A tyrosine on an exposed strand marks the binding site of this target, a thioesterase from Alphaproteobacteria. An 86-residue minibinder pairs its fourth strand with that strand, backbone to backbone, while its first strand lies against a neighbouring loop and helix.

Target sequence: MSDMRETFRGIVLPGQCDHFGHLNVRYYAHFFDDGAFHLWSLFGYSLRDMRAQGFHTVVAHTATDYLRELIAGDLFVIRGAFIHLGTKSVRYRQEMWHADTGDLHARQEGVEVFFDPDTRAARALPDAVRATIAPHVVRSPAGQNN

Starting binder: GRRRFVVDVPESLKGGEVEVDADGSTVTVEYERAEIDFYSRHSFTHDKPVDVESVTAEVDADMILYVDLRTTDGEPGSVSLLLNIN

Backbone model:
């Protein structure tokens, strides 16, 4: 939490809400995706960077907790961090906070697996990626292991 | 109160299964397809227990999951629904 970085900010729009007036799950997912791309980019690994270096990732695992509803006009902030490095994968955590109230509205963990587009197979993290990210891995809160 | 959750189901899960569990104040939607090493979970926490008899779930032809439920002032309970994605 203390080393979580702000990765995205937004506002909930009426068209993003279901007919009960609450932000639709698909838009939480959209915003968390935006946050994850920005998290990668903070470490120099945008999609453009990954392509230039000859690898990409795919999401293999997600777990999202929706704790408080958001409504049209609500402002939110996403914070993210890498929380574990595997041989071929990374795990990250993201949190969506209400910008005005400071309440936690949602949280997500995801796992991305590295792929070599030429061999079309999973691959180990490139050495440079591991070296760049490893010093910044934030330990997950006790008891969470998705 | 009445709640509806609309969840996009990835096309890669076609032919698989979705599990919808309600337990206490939490509804969890899980899908997994081991053939492609994929797992996803959505957990929704409410301010009151879920009326487990009110829980319904459907996946439409556009791969959209709809979960409907009511919350209750009554006792917490649990229910599990399993849906095939065809």

All structures and outcomes here are computed, and none has been confirmed by experiment. Each design makes one or more swaps in the reference, the best binder so far, and is compared with it.

## Design 1: S40E

Would one expect S40E, in strand 4, to bind less well than the starting binder?

Result: No, better binding is predicted, and S40E enters the reference. Serine hydrogen-bonds to target T62, whereas glutamate only grazes it. Binder R3 also loses its salt bridge to target E69, and binder F38 its packing against target A60. These losses do not explain the gain.

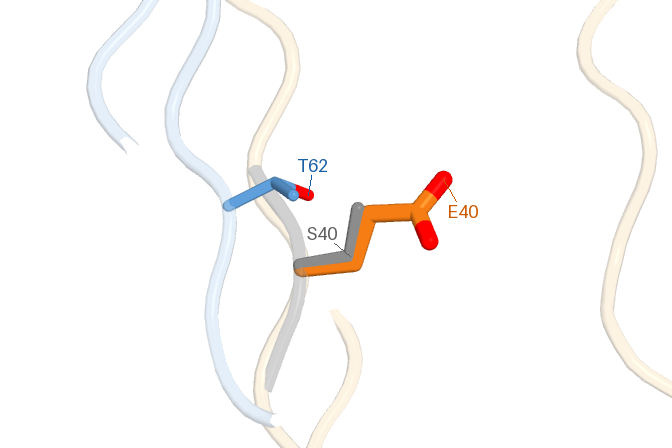
S40E beside target T62, with the old side chain gray, the new one orange and target residues blue. Dashes in these pictures mark polar contacts in a single prediction; the text counts only contacts that most of the models share.

## Design 2: F5Y

What does F5Y, in strand 1, do to predicted binding?

Result: It enhances predicted binding and is kept. Either ring only brushes target V25, but binder R3 now rests against target H22 and regains its salt bridge with target E69. The added hydroxyl may therefore help indirectly, through how the strand sits.

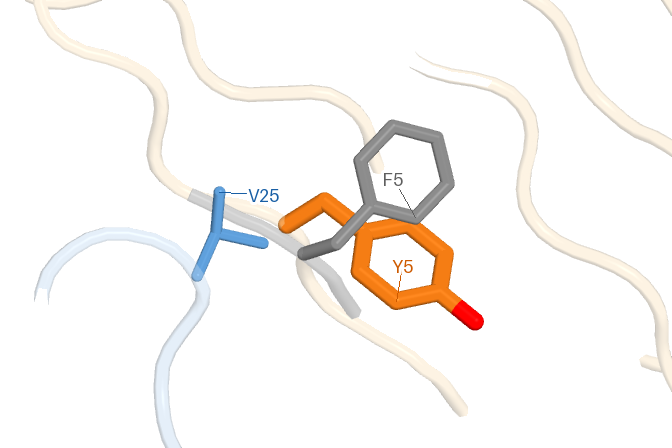
F5Y near target V25.

## Design 3: V7I

How would you describe the impact of V7I, in strand 1?

Result: Positive, by prediction, and the swap is carried forward. In the reference, valine scarcely reaches target V25, while isoleucine packs against it. The extra carbon probably closes a small hydrophobic gap.

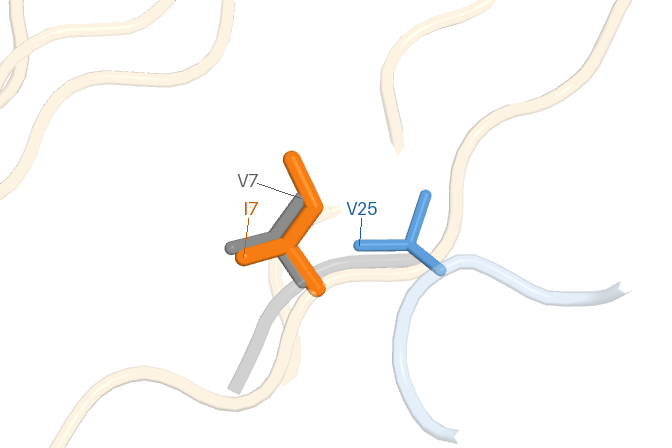
V7I near target V25.

## Design 4: D37V/S43Q/T45A

Could you say whether D37V/S43Q/T45A improves predicted affinity?

Result: No, predicted affinity drops sharply, and the reference stands. Binder loop residue 37 loses a light contact with target V113. In strand 4, Q43 and A45 preserve the backbone pairing, and A45 adds packing against target L67. These modest changes neither explain the drop nor single out a swap.

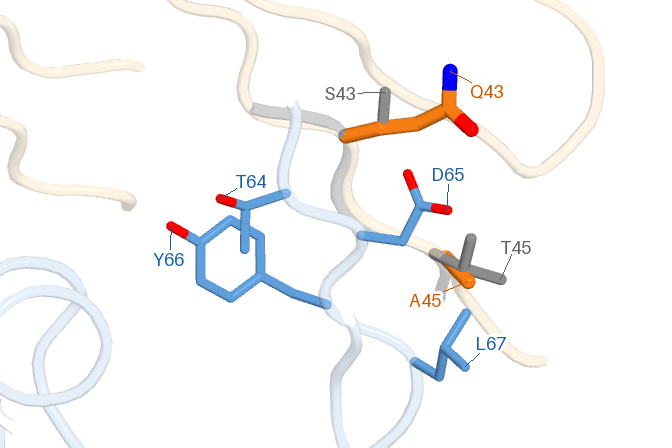
S43Q/T45A alongside target T64, D65, Y66 and L67.

## Design 5: Y39H

Would one expect Y39H, in strand 4, to bind less well than the reference?

Result: No, comparable binding is predicted, and the reference keeps tyrosine. Histidine retains the backbone hydrogen bonds to target A60 and T62 and the packing against target H61. It adds a hydrogen bond to H61, and binder E40 gains one to T62, without a net benefit.

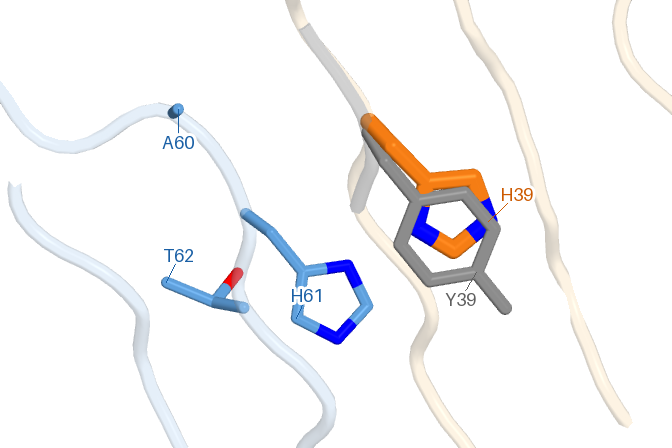
Y39H with target A60, H61 and T62.

## Design 6: R3E

What happens to modelled binding with R3E, in strand 1?

Result: Predicted binding is severely impaired, so R3 stays. Arginine lies against target H22 and forms a salt bridge with target E69. Glutamate gives up both and brings a negative charge close to E69, likely turning attraction into repulsion.

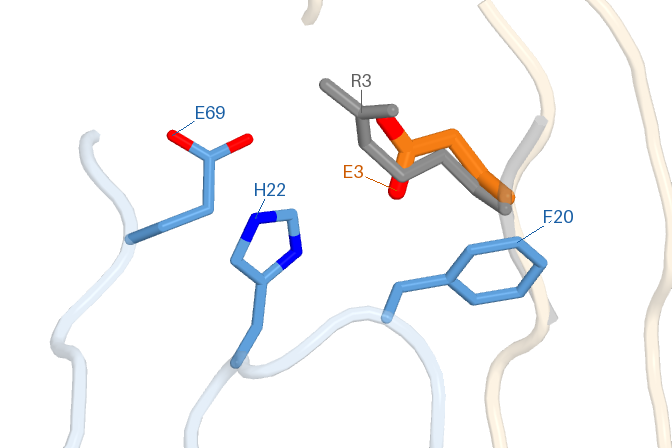
R3E among target F20, H22 and E69.

## Design 7: N84L

How would you rate the impact of N84L, in strand 7?

Result: Negligible, as modelled, and the swap is not kept. Neither side chain makes lasting contact with the target. Binder T45 picks up packing against target L67, to little apparent effect.

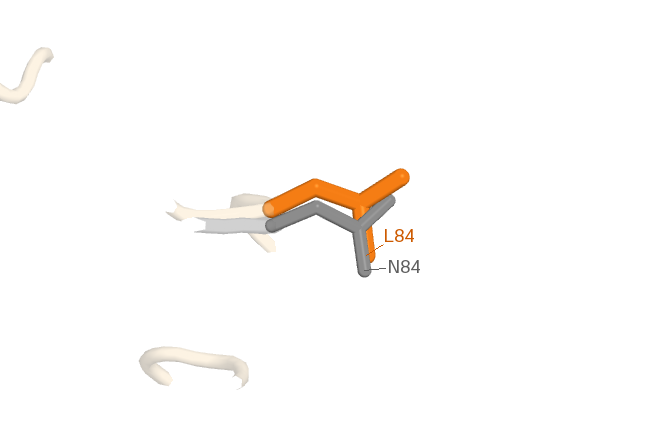
N84L, with no target residue close enough to be drawn.

## Design 8: R4W

Does R4W, in strand 1, improve predicted affinity for the target?

Result: No, computed affinity falls steeply, and the reference is unchanged. Arginine lightly touches target D18 and F20. With tryptophan, the binder cannot be placed reliably on the target, perhaps because the rigid double ring is too bulky beside this loop.

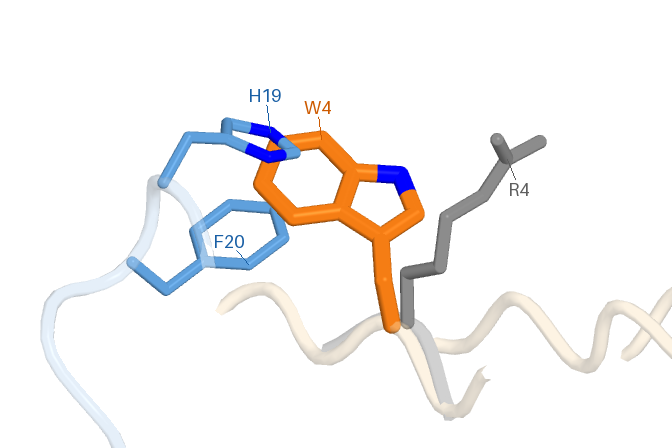
R4W laid onto the reference pose, near target H19 and F20.

## Design 9: R4V/V9L/D37N

Would one expect R4V/V9L/D37N to bind less well than the reference?

Result: No, stronger binding is expected, and all three swaps join the reference. Binder V4 packs against target F20, which arginine only skimmed. In the binder's loops, residue 9 still has no steady target contact, and residue 37 still grazes target A60 and V113. A compact hydrophobic group against the F20 ring is a plausible contributor, but no swap is tested alone.

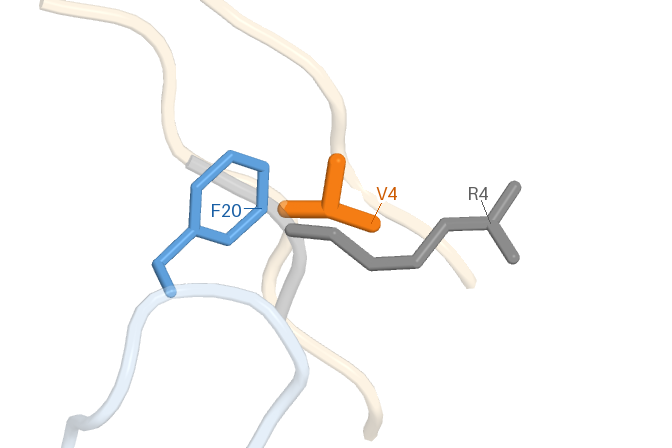
R4V beside target F20.

## Design 10: Y39L

What does Y39L, in strand 4, do to modelled binding?

Result: It greatly impairs predicted binding and is dropped. Tyrosine pairs through its backbone with target A60 and T62 and leans on target H61, while the leucine variant has no dependable pose. A branched, purely hydrophobic side chain may suit H61 less well than a flat or polar one.

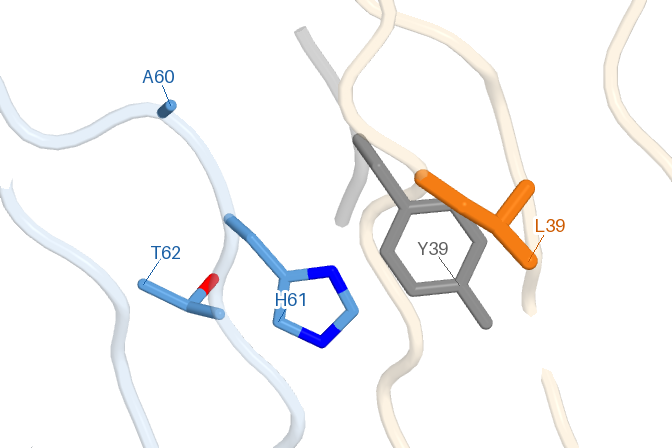
Y39L laid onto the reference pose, by target A60, H61 and T62.

## Design 11: F44V

How would you describe the impact of F44V, in strand 4?

Result: Strongly negative, by prediction, so F44 remains. Its ring packs against both target V25 and Y66, bridging helix and strand. Valine is probably too short to span them, and no convincing complex emerges.

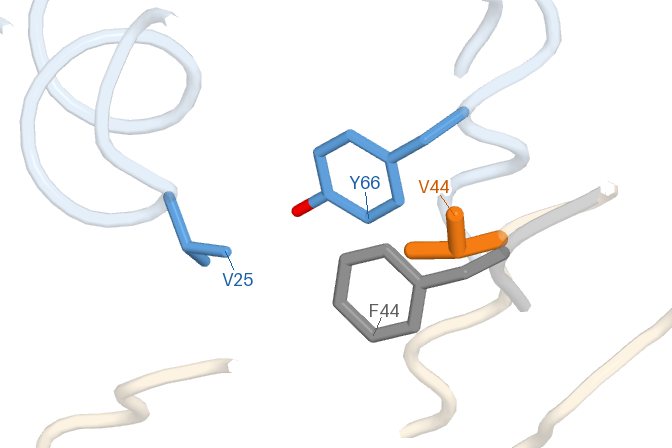
F44V laid onto the reference pose, by target V25 and Y66.

## Design 12: R2M/R41L/H42M

Can you tell whether R2M/R41L/H42M improves computed affinity?

Result: No, predicted affinity is far lower, and the reference holds. In strand 1, binder R2 rests on target F20. In strand 4, R41 packs against target A63 and forms a salt bridge with target D65, while H42 packs against and hydrogen-bonds to target Y66. The variant's placement is uncertain. Losing these polar groups may matter, but the swaps cannot be separated.

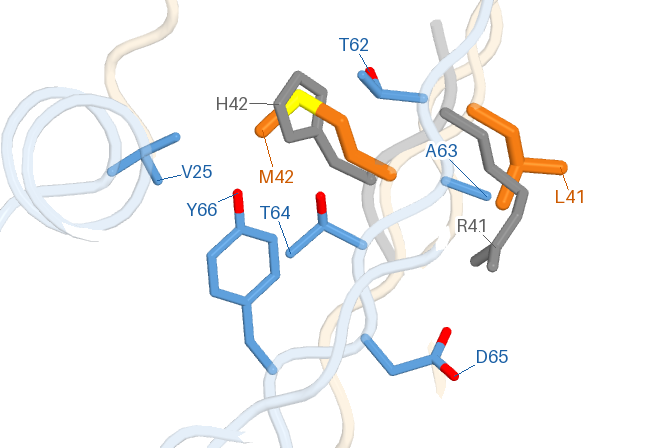
R41L/H42M laid onto the reference pose, near target V25, A63, D65 and Y66.

## Design 13: H42R

Would one expect H42R alone to bind less well than the reference?

Result: Yes, much weaker binding is predicted, and H42 stays. Histidine offers target Y66 both a compact ring and a hydrogen bond. Arginine can also donate hydrogen bonds, yet yields no trustworthy pose, suggesting that its length or charge fits poorly here.

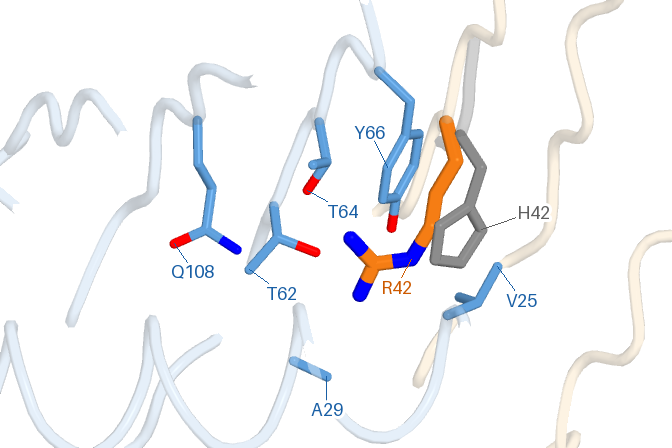
H42R laid onto the reference pose, near target V25, T64, Y66 and Q108.

## Design 14: E40R

What effect does E40R, in strand 4, have on predicted binding?

Result: It weakens modelled binding drastically, so E40 is retained. Glutamate makes only glancing contact with target T62, which hardly explains why the arginine variant finds no reliable placement. Extra bulk or reversed charge could be responsible.

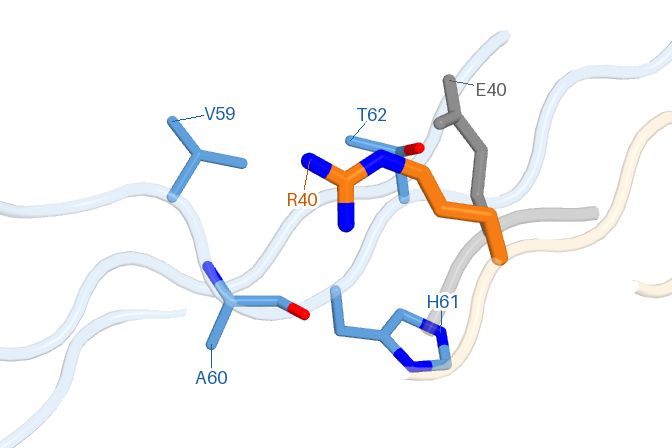
E40R laid onto the reference pose, along target V59, A60, H61 and T62.

## Design 15: N37Y/E40D/F44Y

How would you judge the impact of N37Y/E40D/F44Y?

Result: Heavily negative in the prediction, and none of the swaps is kept. Binder N37 and E40 touch the target only lightly, whereas F44 sits against target V25 and Y66. The variant's pose is unresolved. A hydroxyl may be unwelcome in that hydrophobic contact, but the larger loop residue or shorter acid could also be at fault.

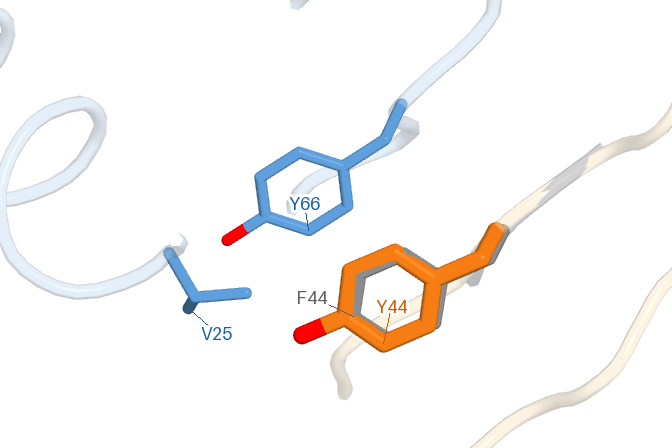
F44Y laid onto the reference pose, by target V25 and Y66.

## Design 16: F44G

Does F44G improve the binder's predicted affinity?

Result: No, expected affinity plunges, and the reference stands. Glycine removes the side chain that meets target V25 and Y66, and no credible complex is modelled. It may also loosen the strand, but valine, which favors strands, fares badly too, pointing to the missing ring.

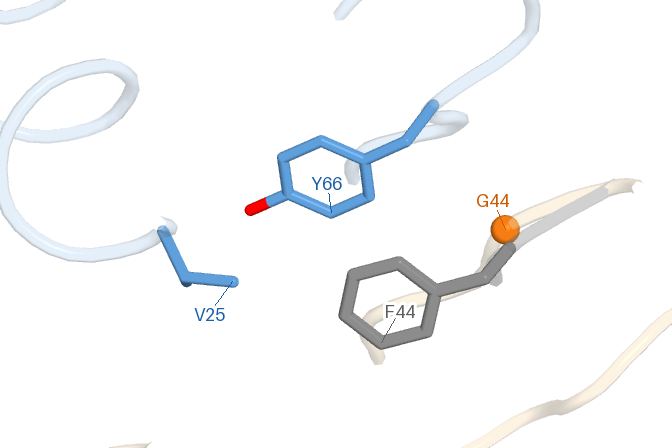
F44G laid onto the reference pose, by target V25 and Y66.

## Design 17: V4R/N37D/Y39E

Would one expect V4R/N37D/Y39E to bind less well than the reference?

Result: Yes, weaker binding is predicted, so the swaps are set aside. The restored R4 packs against target F20, as valine does, and the restored D37 lacks the light contact with target V113. Binder E39 keeps the backbone pairing and packing against target H61, adding a hydrogen bond to it. The contacts reveal no clear cause.

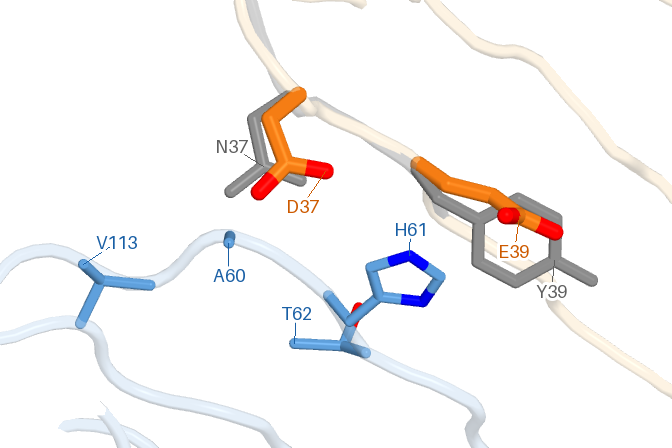
N37D/Y39E near target A60, H61, T62 and V113.

## Design 18: Y39H

What does Y39H do to modelled binding now that the reference carries R4V/V9L/D37N?

Result: It impairs predicted binding, and Y39 stays. As in design 5, histidine keeps the backbone pairing and packing and adds a hydrogen bond to target H61. The contacts do not explain the different outcome, which suggests that a swap's effect can depend on the surrounding sequence.

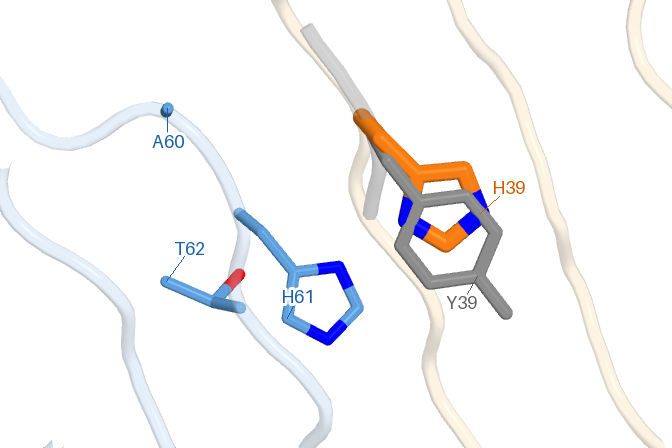
Y39H with target A60, H61 and T62.

## What the target wants

The best binder overall is design 9, which carries R4V/F5Y/V7I/V9L/D37N/S40E. Its interface is modelled with confidence, and it is predicted to bind far better than the start.

Final binder: GRRVYVIDLPESLKGGEVEVDADGSTVTVEYERAEINFYERHSFTHDKPVDVESVTAEVDADMILYVDLRTTDGEPGSVSLLLNIN

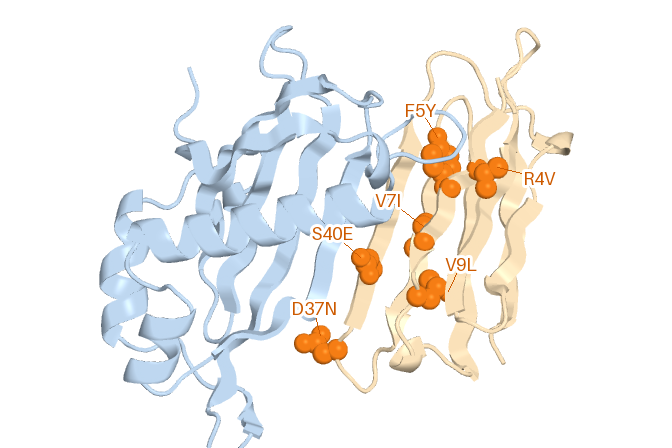
The final complex, with the target pale blue, the binder pale orange and side chains that differ from the start as orange spheres.

The predictions favor a binder whose strand 4 pairs, through residues 39, 41, 43 and 45, with the target backbone from A60 to Y66. Along it they favor phenylalanine at 44 against target V25 and Y66, histidine at 42 against target Y66, and tyrosine at 39 against target H61. Glutamate is preferred to serine or arginine at 40, for unclear reasons. Arginine at 41 complements target D65, though its contribution is never isolated.

On strand 1, they favor arginine at 3 facing target E69, tyrosine at 5, and isoleucine at 7 near target V25, although that packing is not a firm contact in the final complex. Binder R2 and V4 cover target F20, each supported only by combined swaps.

They disfavor an acid at 3, tryptophan at 4, leucine at 39, arginine at 40 or 42, and small residues at 44. An added hydrogen bond to target H61 is not, by itself, a reason to expect better binding.